The surface covered by this antibody Fv was a largely helical face of a DUF6694 family lipoprotein from Proteus, where leucine, methionine and phenylalanine side chains lay among lysines and glutamines. All structures and outcomes here came from computer prediction, and none was measured at the bench.

Target sequence: MKKFLTVAVLSLFLIGCGEAKFKASSTDEIKQSMQLMKEELPAEQFAQLQKAVLKAMFEVGSTKGSDQEKQQLFKDKLDGKTAKEIIEMAEKK

Starting binder: VH: EVQLVESGGGLVQPGRSLKLSCLASGSDLFFYIFKWIRQAPGKGLEWVASIFNNGSLKYYADTVKGRFTISRDNARNTLYLQMTSLRSEDTALYYCAAQNFLPPFFGKEFWGPGTVVTVSS VL: EIVLTQSPTTMAASPGEKVTLNCLASSSVKIITWYQQKSGASPKLWIYGTSNLASGVPNRFSGSGSGTSYSLAISSMEAEDVATYYCLHFYEFESWTFGAGTKLELK

Structure prediction before any mutation:
Amino acid sequence: MKKFLTVAVLSLFLIGCGEAKFKASSTDEIKQSMQLMKEELPAEQFAQLQKAVLKAMFEVGSTKGSDQEKQQLFKDKLDGKTAKEIIEMAEKK
Amino acid sequence: EVQLVESGGGLVQPGRSLKLSCLASGSDLFFYIFKWIRQAPGKGLEWVASIFNNGSLKYYADTVKGRFTISRDNARNTLYLQMTSLRSEDTALYYCAAQNFLPPFFGKEFWGPGTVVTVSS
Amino acid sequence: EIVLTQSPTTMAASPGEKVTLNCLASSSVKIITWYQQKSGASPKLWIYGTSNLASGVPNRFSGSGSGTSYSLAISSMEAEDVATYYCLHFYEFESWTFGAGTKLELK
């Protein structure tokens, strides 16, 4: 009984709390976040994440503005989001 | 900055196979999309295939789908295009290109000088 | 499938003239990219995101458009601007389509 409930609670807790979050404040943080998520995700989900991140980069890059303004817009889109959230964001279009 | 050098082009008969290589040199290649683009003599540009940095996403033009395979060897920083069932329509100069969309690199894209493939009887 | 129609096919301009090259999409698109290719050389990214100049592109160049109609303009033609210009559309990083190009010559 206790072991069964512990596993169920842990599974719900991990679904809700344990996922890595994308850090997008600098080019180095972006690279580190992608490397971390590459190690954590199945290959197909990581491929979806790569596409979602590149789509966001292209959308930001297509705006008018300085490189610094574009970097801030990219941060605003992705910073603090989980891989699942980033993938879902790109699918909604 | 990224430098790209293609090789492996040549004269081949229709129906044969050829493997092109593109050696990439530079830093931070992780965030690049690599592409093969071709240009038939006296004609415009045609996209052939694209690959993401780890090889997990690959895309092909309809004209080459099922015949060409793009791949990448990250340890050797080399991009490949395996071409099979070659046709006279595949005769072109084949370019390798690298594209990065990170903010400090917006508006930067790198191309090699190309390698010539001639498919003729 | 999007088809890009570039016009004119060939254009000649004198130094100092304003030049406009057109790219018409078969259906509405959000963004057009432009490339410059000089004879005997590899293409260079010229304009991205419809209106952003690539690194090293002179300020006399501009890009504009929306929907189906896009253009590349040169405010004052220079001899070094002699090249073929291609427009490009890509869909979701899954497919790329080039126009047939406009060859710009010095009059």

Numbering runs sequentially along each chain rather than by an antibody scheme. Binder residues are marked HC (heavy chain) or LC (light chain), and unmarked residues belong to the target. Each mutant was built on, and compared with, the baseline, meaning the best design so far.

## Mutant 1

The first substitution was HC F101→Y in CDR-H3, where the phenylalanine lay against M57. Predicted binding was unchanged, and the starting design remained the baseline. Tyrosine kept M57 and also reached L54. Its ring probably did much the same job, and the hydroxyl found no hydrogen-bond partner on the target.

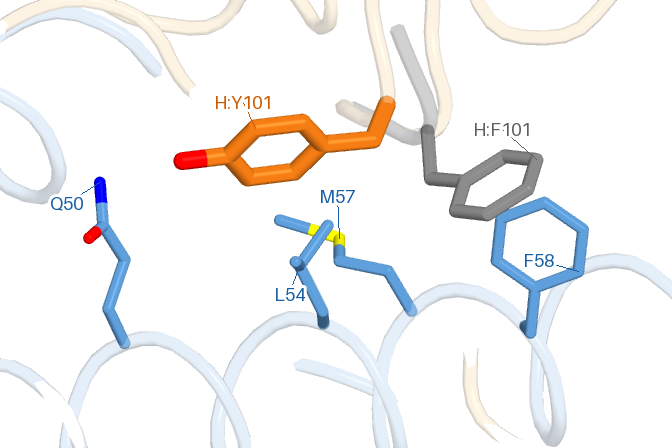
HC F101→Y near Q50, L54, M57 and F58, with the old side chain gray, the new one orange and target residues blue. Throughout, dashed lines are the polar contacts of just the one model drawn; a bond that most other predictions lack is treated as absent in the text.

## Mutant 2

LC F93→G removed a CDR-L3 ring that rested on L54, K55 and F58. The substitution was predicted to be harmless, but brought no gain and was not kept. Glycine only grazed F58, while LC W96 moved against that residue. This neighboring ring may have compensated, despite other lost contacts.

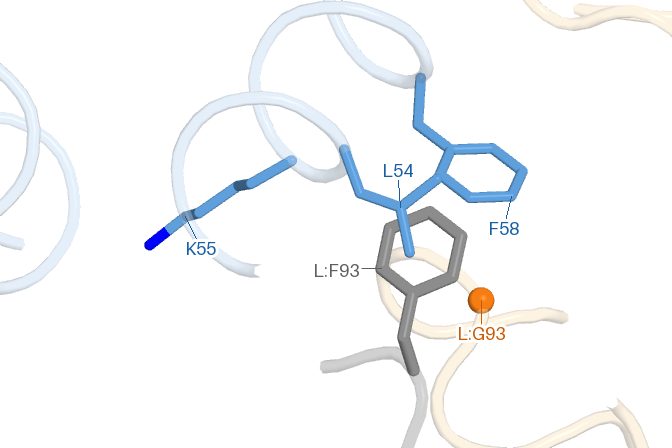
LC F93→G with target L54, K55 and F58.

## Mutant 3

In CDR-H2, HC N53→E replaced an asparagine that only brushed Q50. The mutant ranked level with the baseline and was set aside. Glutamate made equally little contact, so its charge apparently had nothing to work with.

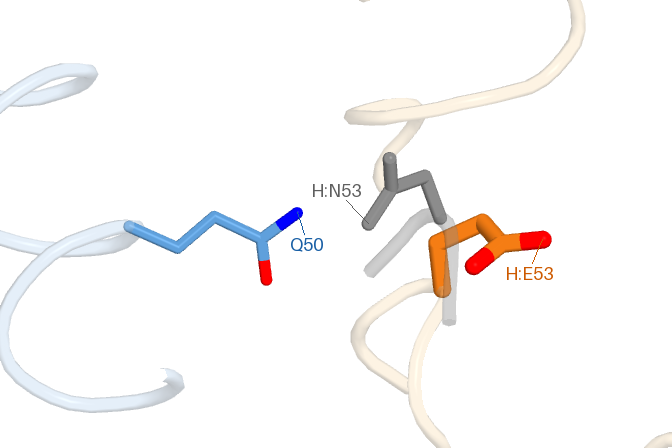
HC N53→E beside target Q50.

## Mutant 4

HC F106→Y altered a CDR-H3 ring lying over G61. Predicted binding stayed about the same, as did the baseline. Tyrosine touched M57 and K70 as well as G61, but a wider footprint did not translate into a better rank.

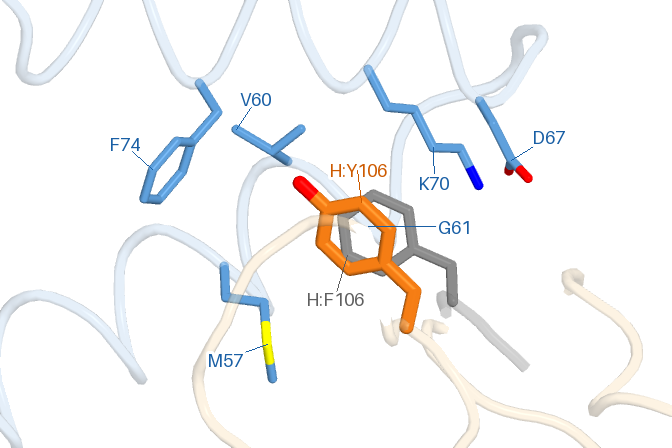
HC F106→Y with target M57, V60, G61, D67, K70 and F74.

## Mutant 5

HC F30→I in CDR-H1 was paired with HC L57→Q in CDR-H2. The phenylalanine had skimmed M34, Q35, K38 and F46, and the leucine had leaned on A47 and K51. The pair ranked neither better nor worse and was dropped. Isoleucine settled against F46 and formed a backbone hydrogen bond with Q50, while glutamine kept A47 but lost K51. Gains and losses may have cancelled.

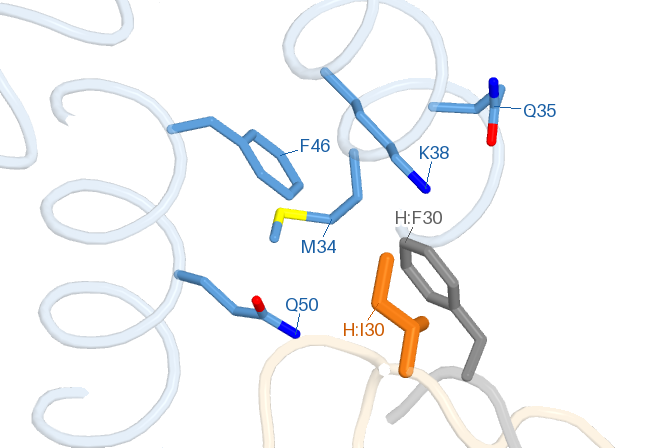
HC F30→I with target M34, Q35, K38, F46 and Q50.

## Mutant 6

HC P104→L exchanged a CDR-H3 proline that scarcely reached T27 and D67. This was predicted to be harmless, no more, and the baseline stood. Leucine met D67 and Q71, polar partners that probably offered little reward for a hydrocarbon side chain. Elsewhere, HC F31 lost M34 and HC L102 lost I30.

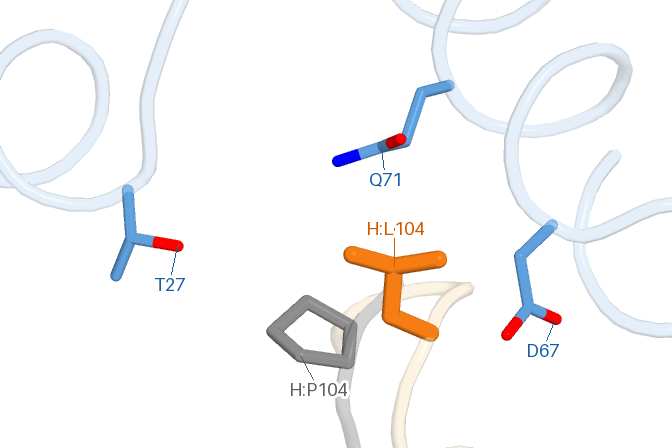
HC P104→L with target T27, D67 and Q71.

## Mutant 7

HC G107→E in CDR-H3 came with LC I31→Y in CDR-L1. The glycine had no consistent target contact, and the isoleucine sat against F58 and S62. This mutant was expected to be a stronger binder, and both substitutions entered the baseline.

Tyrosine kept the same partners, and its broad ring may have covered F58 better. Glutamate landed near the like-charged D67, which would ordinarily be unfavorable. The heavy chain also shifted: HC S56 gained E44, HC L57 gained Q48 and HC F105 gained M57, while HC F106 left G61. Neither substitution was tried alone, so the credit could not be divided.

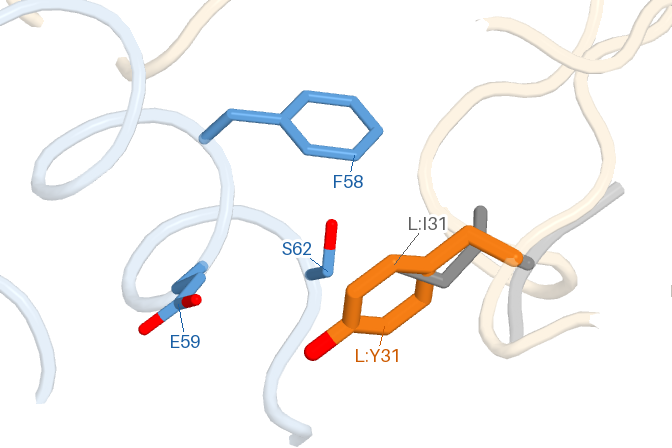
LC I31→Y with target F58, E59 and S62.

## Mutant 8

HC F31→Y changed a CDR-H1 ring resting on K31 and M34, and HC L57→S shortened a side chain touching A47 and Q48. Predicted binding was unchanged, so neither was retained. Tyrosine stayed on K31 and hydrogen-bonded to its backbone but lost M34, and serine hardly reached A47. The new bond may only have offset the lost packing.

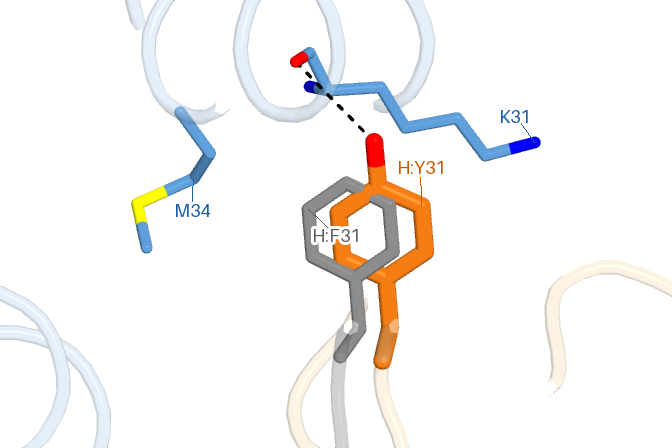
HC F31→Y with target K31 and M34.

## Mutant 9

HC N53→Q lengthened an asparagine that by now contacted F46 and made a backbone hydrogen bond with Q50. The ranking held steady, and the baseline with it. Glutamine lay against Q50 and hydrogen-bonded to it, but gave up F46. This looked like an even exchange between similar amides.

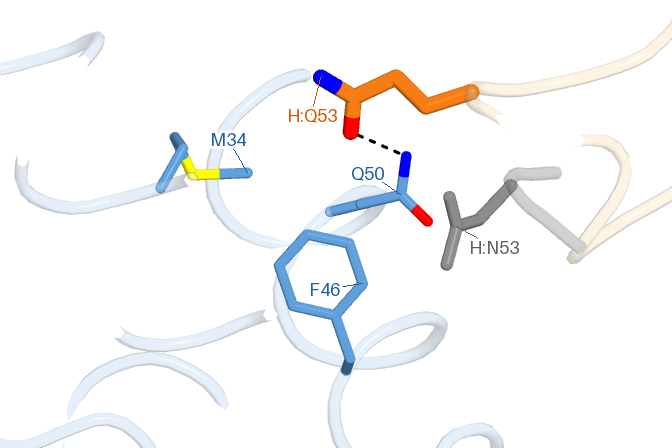
HC N53→Q with target M34, F46 and Q50.

## Mutant 10

HC L57→I moved the branch point of the side chain covering A47 and Q48. The substitution was predicted to be neutral and was not adopted. Isoleucine kept both partners, while CDR-H3 traded some contacts for others. Together with the earlier glutamine and serine, this suggested an undemanding position.

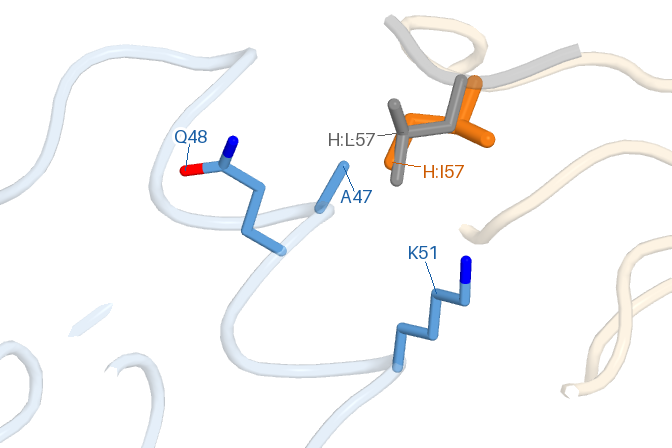
HC L57→I with target A47, Q48 and K51.

## Mutant 11

HC S56→I replaced a CDR-H2 serine that touched E44 and hydrogen-bonded to its backbone. Predicted binding was improved, and this mutant became the baseline.

Isoleucine gave up the hydrogen bond but spread across A43, E44 and A47, while HC L57 moved from Q48 to K51. Alanines leave a shallow, nonpolar stretch on a helix, and covering it was probably worth more than a hydrogen bond that water could also supply. As a lone substitution, it could take the credit.

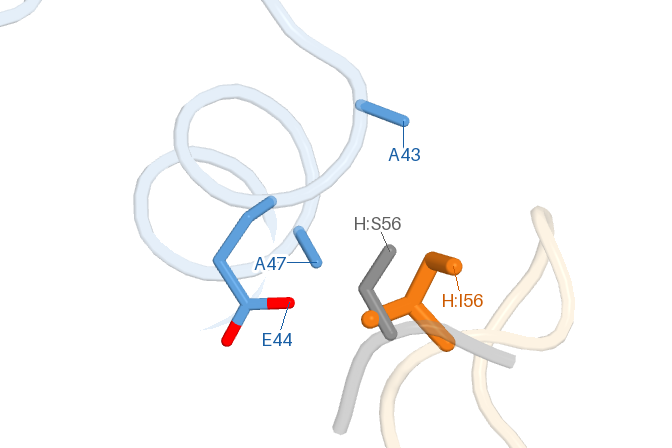
HC S56→I with target A43, E44 and A47.

## Mutant 12

HC Y59→N in CDR-H2 and LC E94→W in CDR-L3 changed residues sharing one partner: the tyrosine hydrogen-bonded to K51, and the glutamate formed a salt bridge with it. The mutant was expected to be a weaker binder and was discarded.

The shorter asparagine had no lasting target contact, and tryptophan lay against K51 without offering a countercharge. A salt bridge between LC K30 and target E59 also disappeared. Leaving the lysine without these polar partners was a likely cause, though the separate costs were unknown.

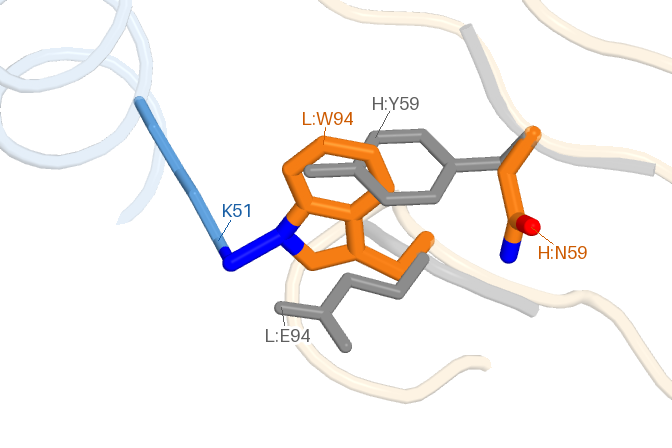
LC E94→W and HC Y59→N around target K51.

## Mutant 13

HC F52→L and HC N53→P altered adjacent CDR-H2 residues. The phenylalanine had covered Q50, K51 and L54, and the asparagine had rested on Q50. Together they were predicted to be helpful, and both joined the baseline.

Leucine kept K51 and L54, while proline contacted Q50 and L54. HC N54 gained a backbone hydrogen bond with Q50. In CDR-H3, HC P103 gained Q71 and a backbone hydrogen bond with T27, while HC F105 lost M57, K70 and F74. Proline restricts the backbone and, beside a smaller neighbor, may have seated CDR-H2 better on the helix. That inference applied only to the pair.

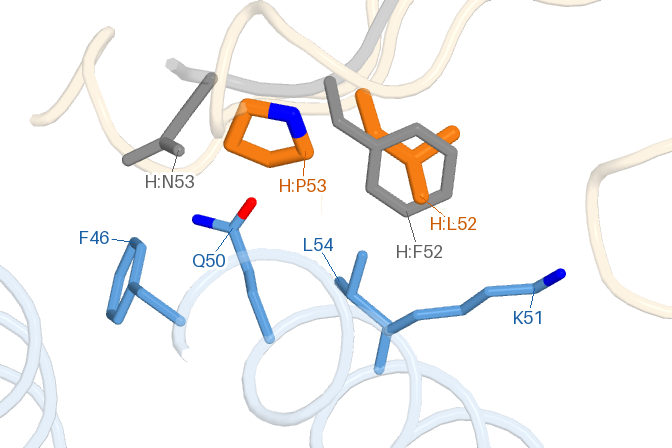
HC F52→L and HC N53→P with target F46, Q50, K51 and L54.

## Mutant 14

HC F106→Y returned, with LC S51→T in CDR-L2. The phenylalanine now nestled among M57, V60, G61, K70, Q71 and F74, and the serine made a backbone hydrogen bond with K64. Predicted binding did not change, and neither was kept. Tyrosine traded its packing for a hydrogen bond to D67, and threonine hydrogen-bonded to K64. HC F105 took over M57, V60 and K70, which may explain the tolerance.

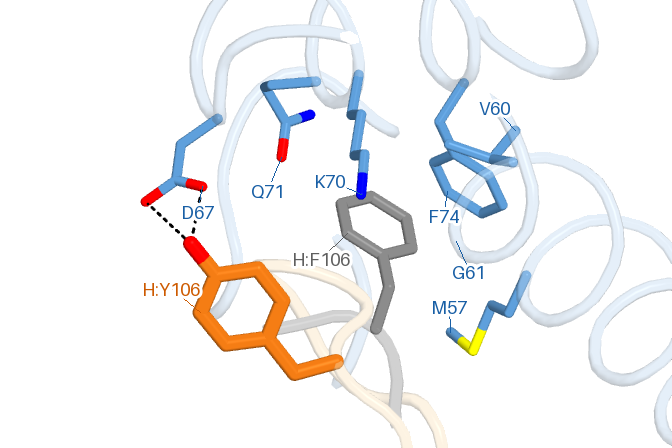
HC F106→Y with target M57, V60, G61, D67, K70, Q71 and F74.

## Mutant 15

HC P104→G was combined with LC E92→A in CDR-L3. The proline had only fringed T27, D67 and Q71, whereas the glutamate lay against K55 and formed a salt bridge with it. The mutant ranked about even, leaving the baseline in place. Glycine grazed D67, and alanine still touched K55 without the charge pairing. That salt bridge seemed dispensable, although shifts in CDR-H1 could have masked a cost.

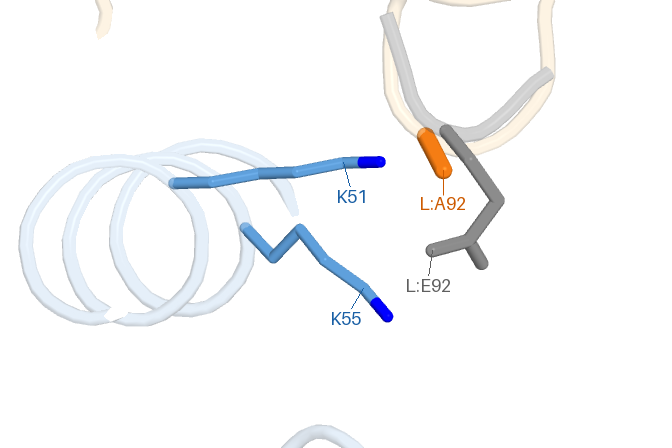
LC E92→A with target K51 and K55.

## Mutant 16

HC F31→Y was tried again, alongside HC N54→S in CDR-H2. The phenylalanine contacted K31 and M34. The asparagine touched F46, A47 and Q50, with both side-chain and backbone hydrogen bonds to Q50. The pair was predicted to be harmless, without benefit, and was not carried forward. Tyrosine kept the same partners, and serine retained F46, A47 and the backbone bond, perhaps the more useful part of the Q50 interaction.

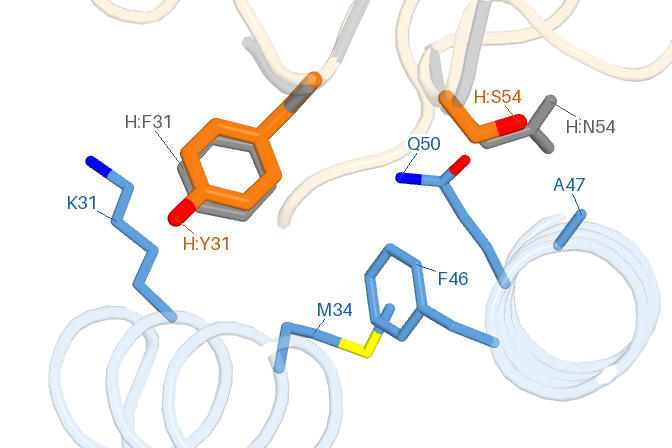
HC N54→S and HC F31→Y with target K31, M34, F46, A47 and Q50.

## The resulting design

The best design overall was mutant 13, carrying HC F52→L, HC N53→P, HC S56→I, HC G107→E and LC I31→Y. It ranked far better than the start, and its interface was predicted with confidence.

Final binder: VH: EVQLVESGGGLVQPGRSLKLSCLASGSDLFFYIFKWIRQAPGKGLEWVASILPNGILKYYADTVKGRFTISRDNARNTLYLQMTSLRSEDTALYYCAAQNFLPPFFEKEFWGPGTVVTVSS VL: EIVLTQSPTTMAASPGEKVTLNCLASSSVKYITWYQQKSGASPKLWIYGTSNLASGVPNRFSGSGSGTSYSLAISSMEAEDVATYYCLHFYEFESWTFGAGTKLELK

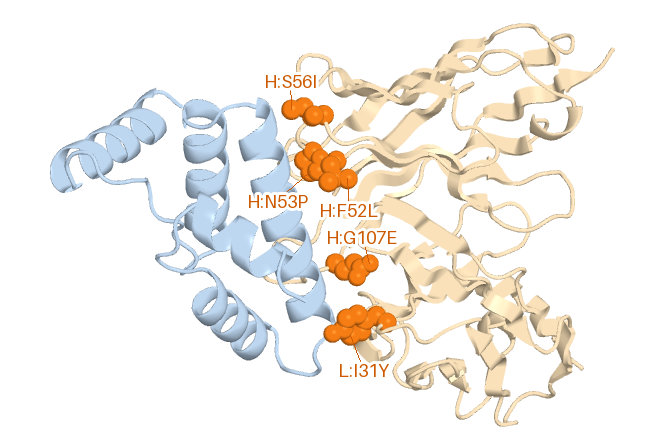
The final complex, with the target pale blue, the binder pale orange and side chains differing from the start as orange spheres.

The predictions favored nonpolar coverage along the helical face. The clearest case was a branched hydrophobic side chain at HC 56, over A43 and A47. Leucine and proline at HC 52 and 53 were favored as a pair around Q50, K51 and L54, next to the backbone hydrogen bond between HC N54 and Q50.

Aromatic rings covered M57 and F58, through HC F101, HC F106, LC F90 and LC Y31, the last favored only in company with HC E107. Another ring at HC 31 covered K31 and M34. Tyrosine offered no predicted advantage over phenylalanine at HC 31, 101 or 106.

Among the polar contacts, the predictions favored keeping a hydrogen-bond partner at HC 59 and an acid at LC 94 for K51. Removing both was the change to avoid. By contrast, HC 57, HC 104, LC 92 and LC 93 tolerated much smaller side chains, and extra contacts alone were a poor guide to predicted binding.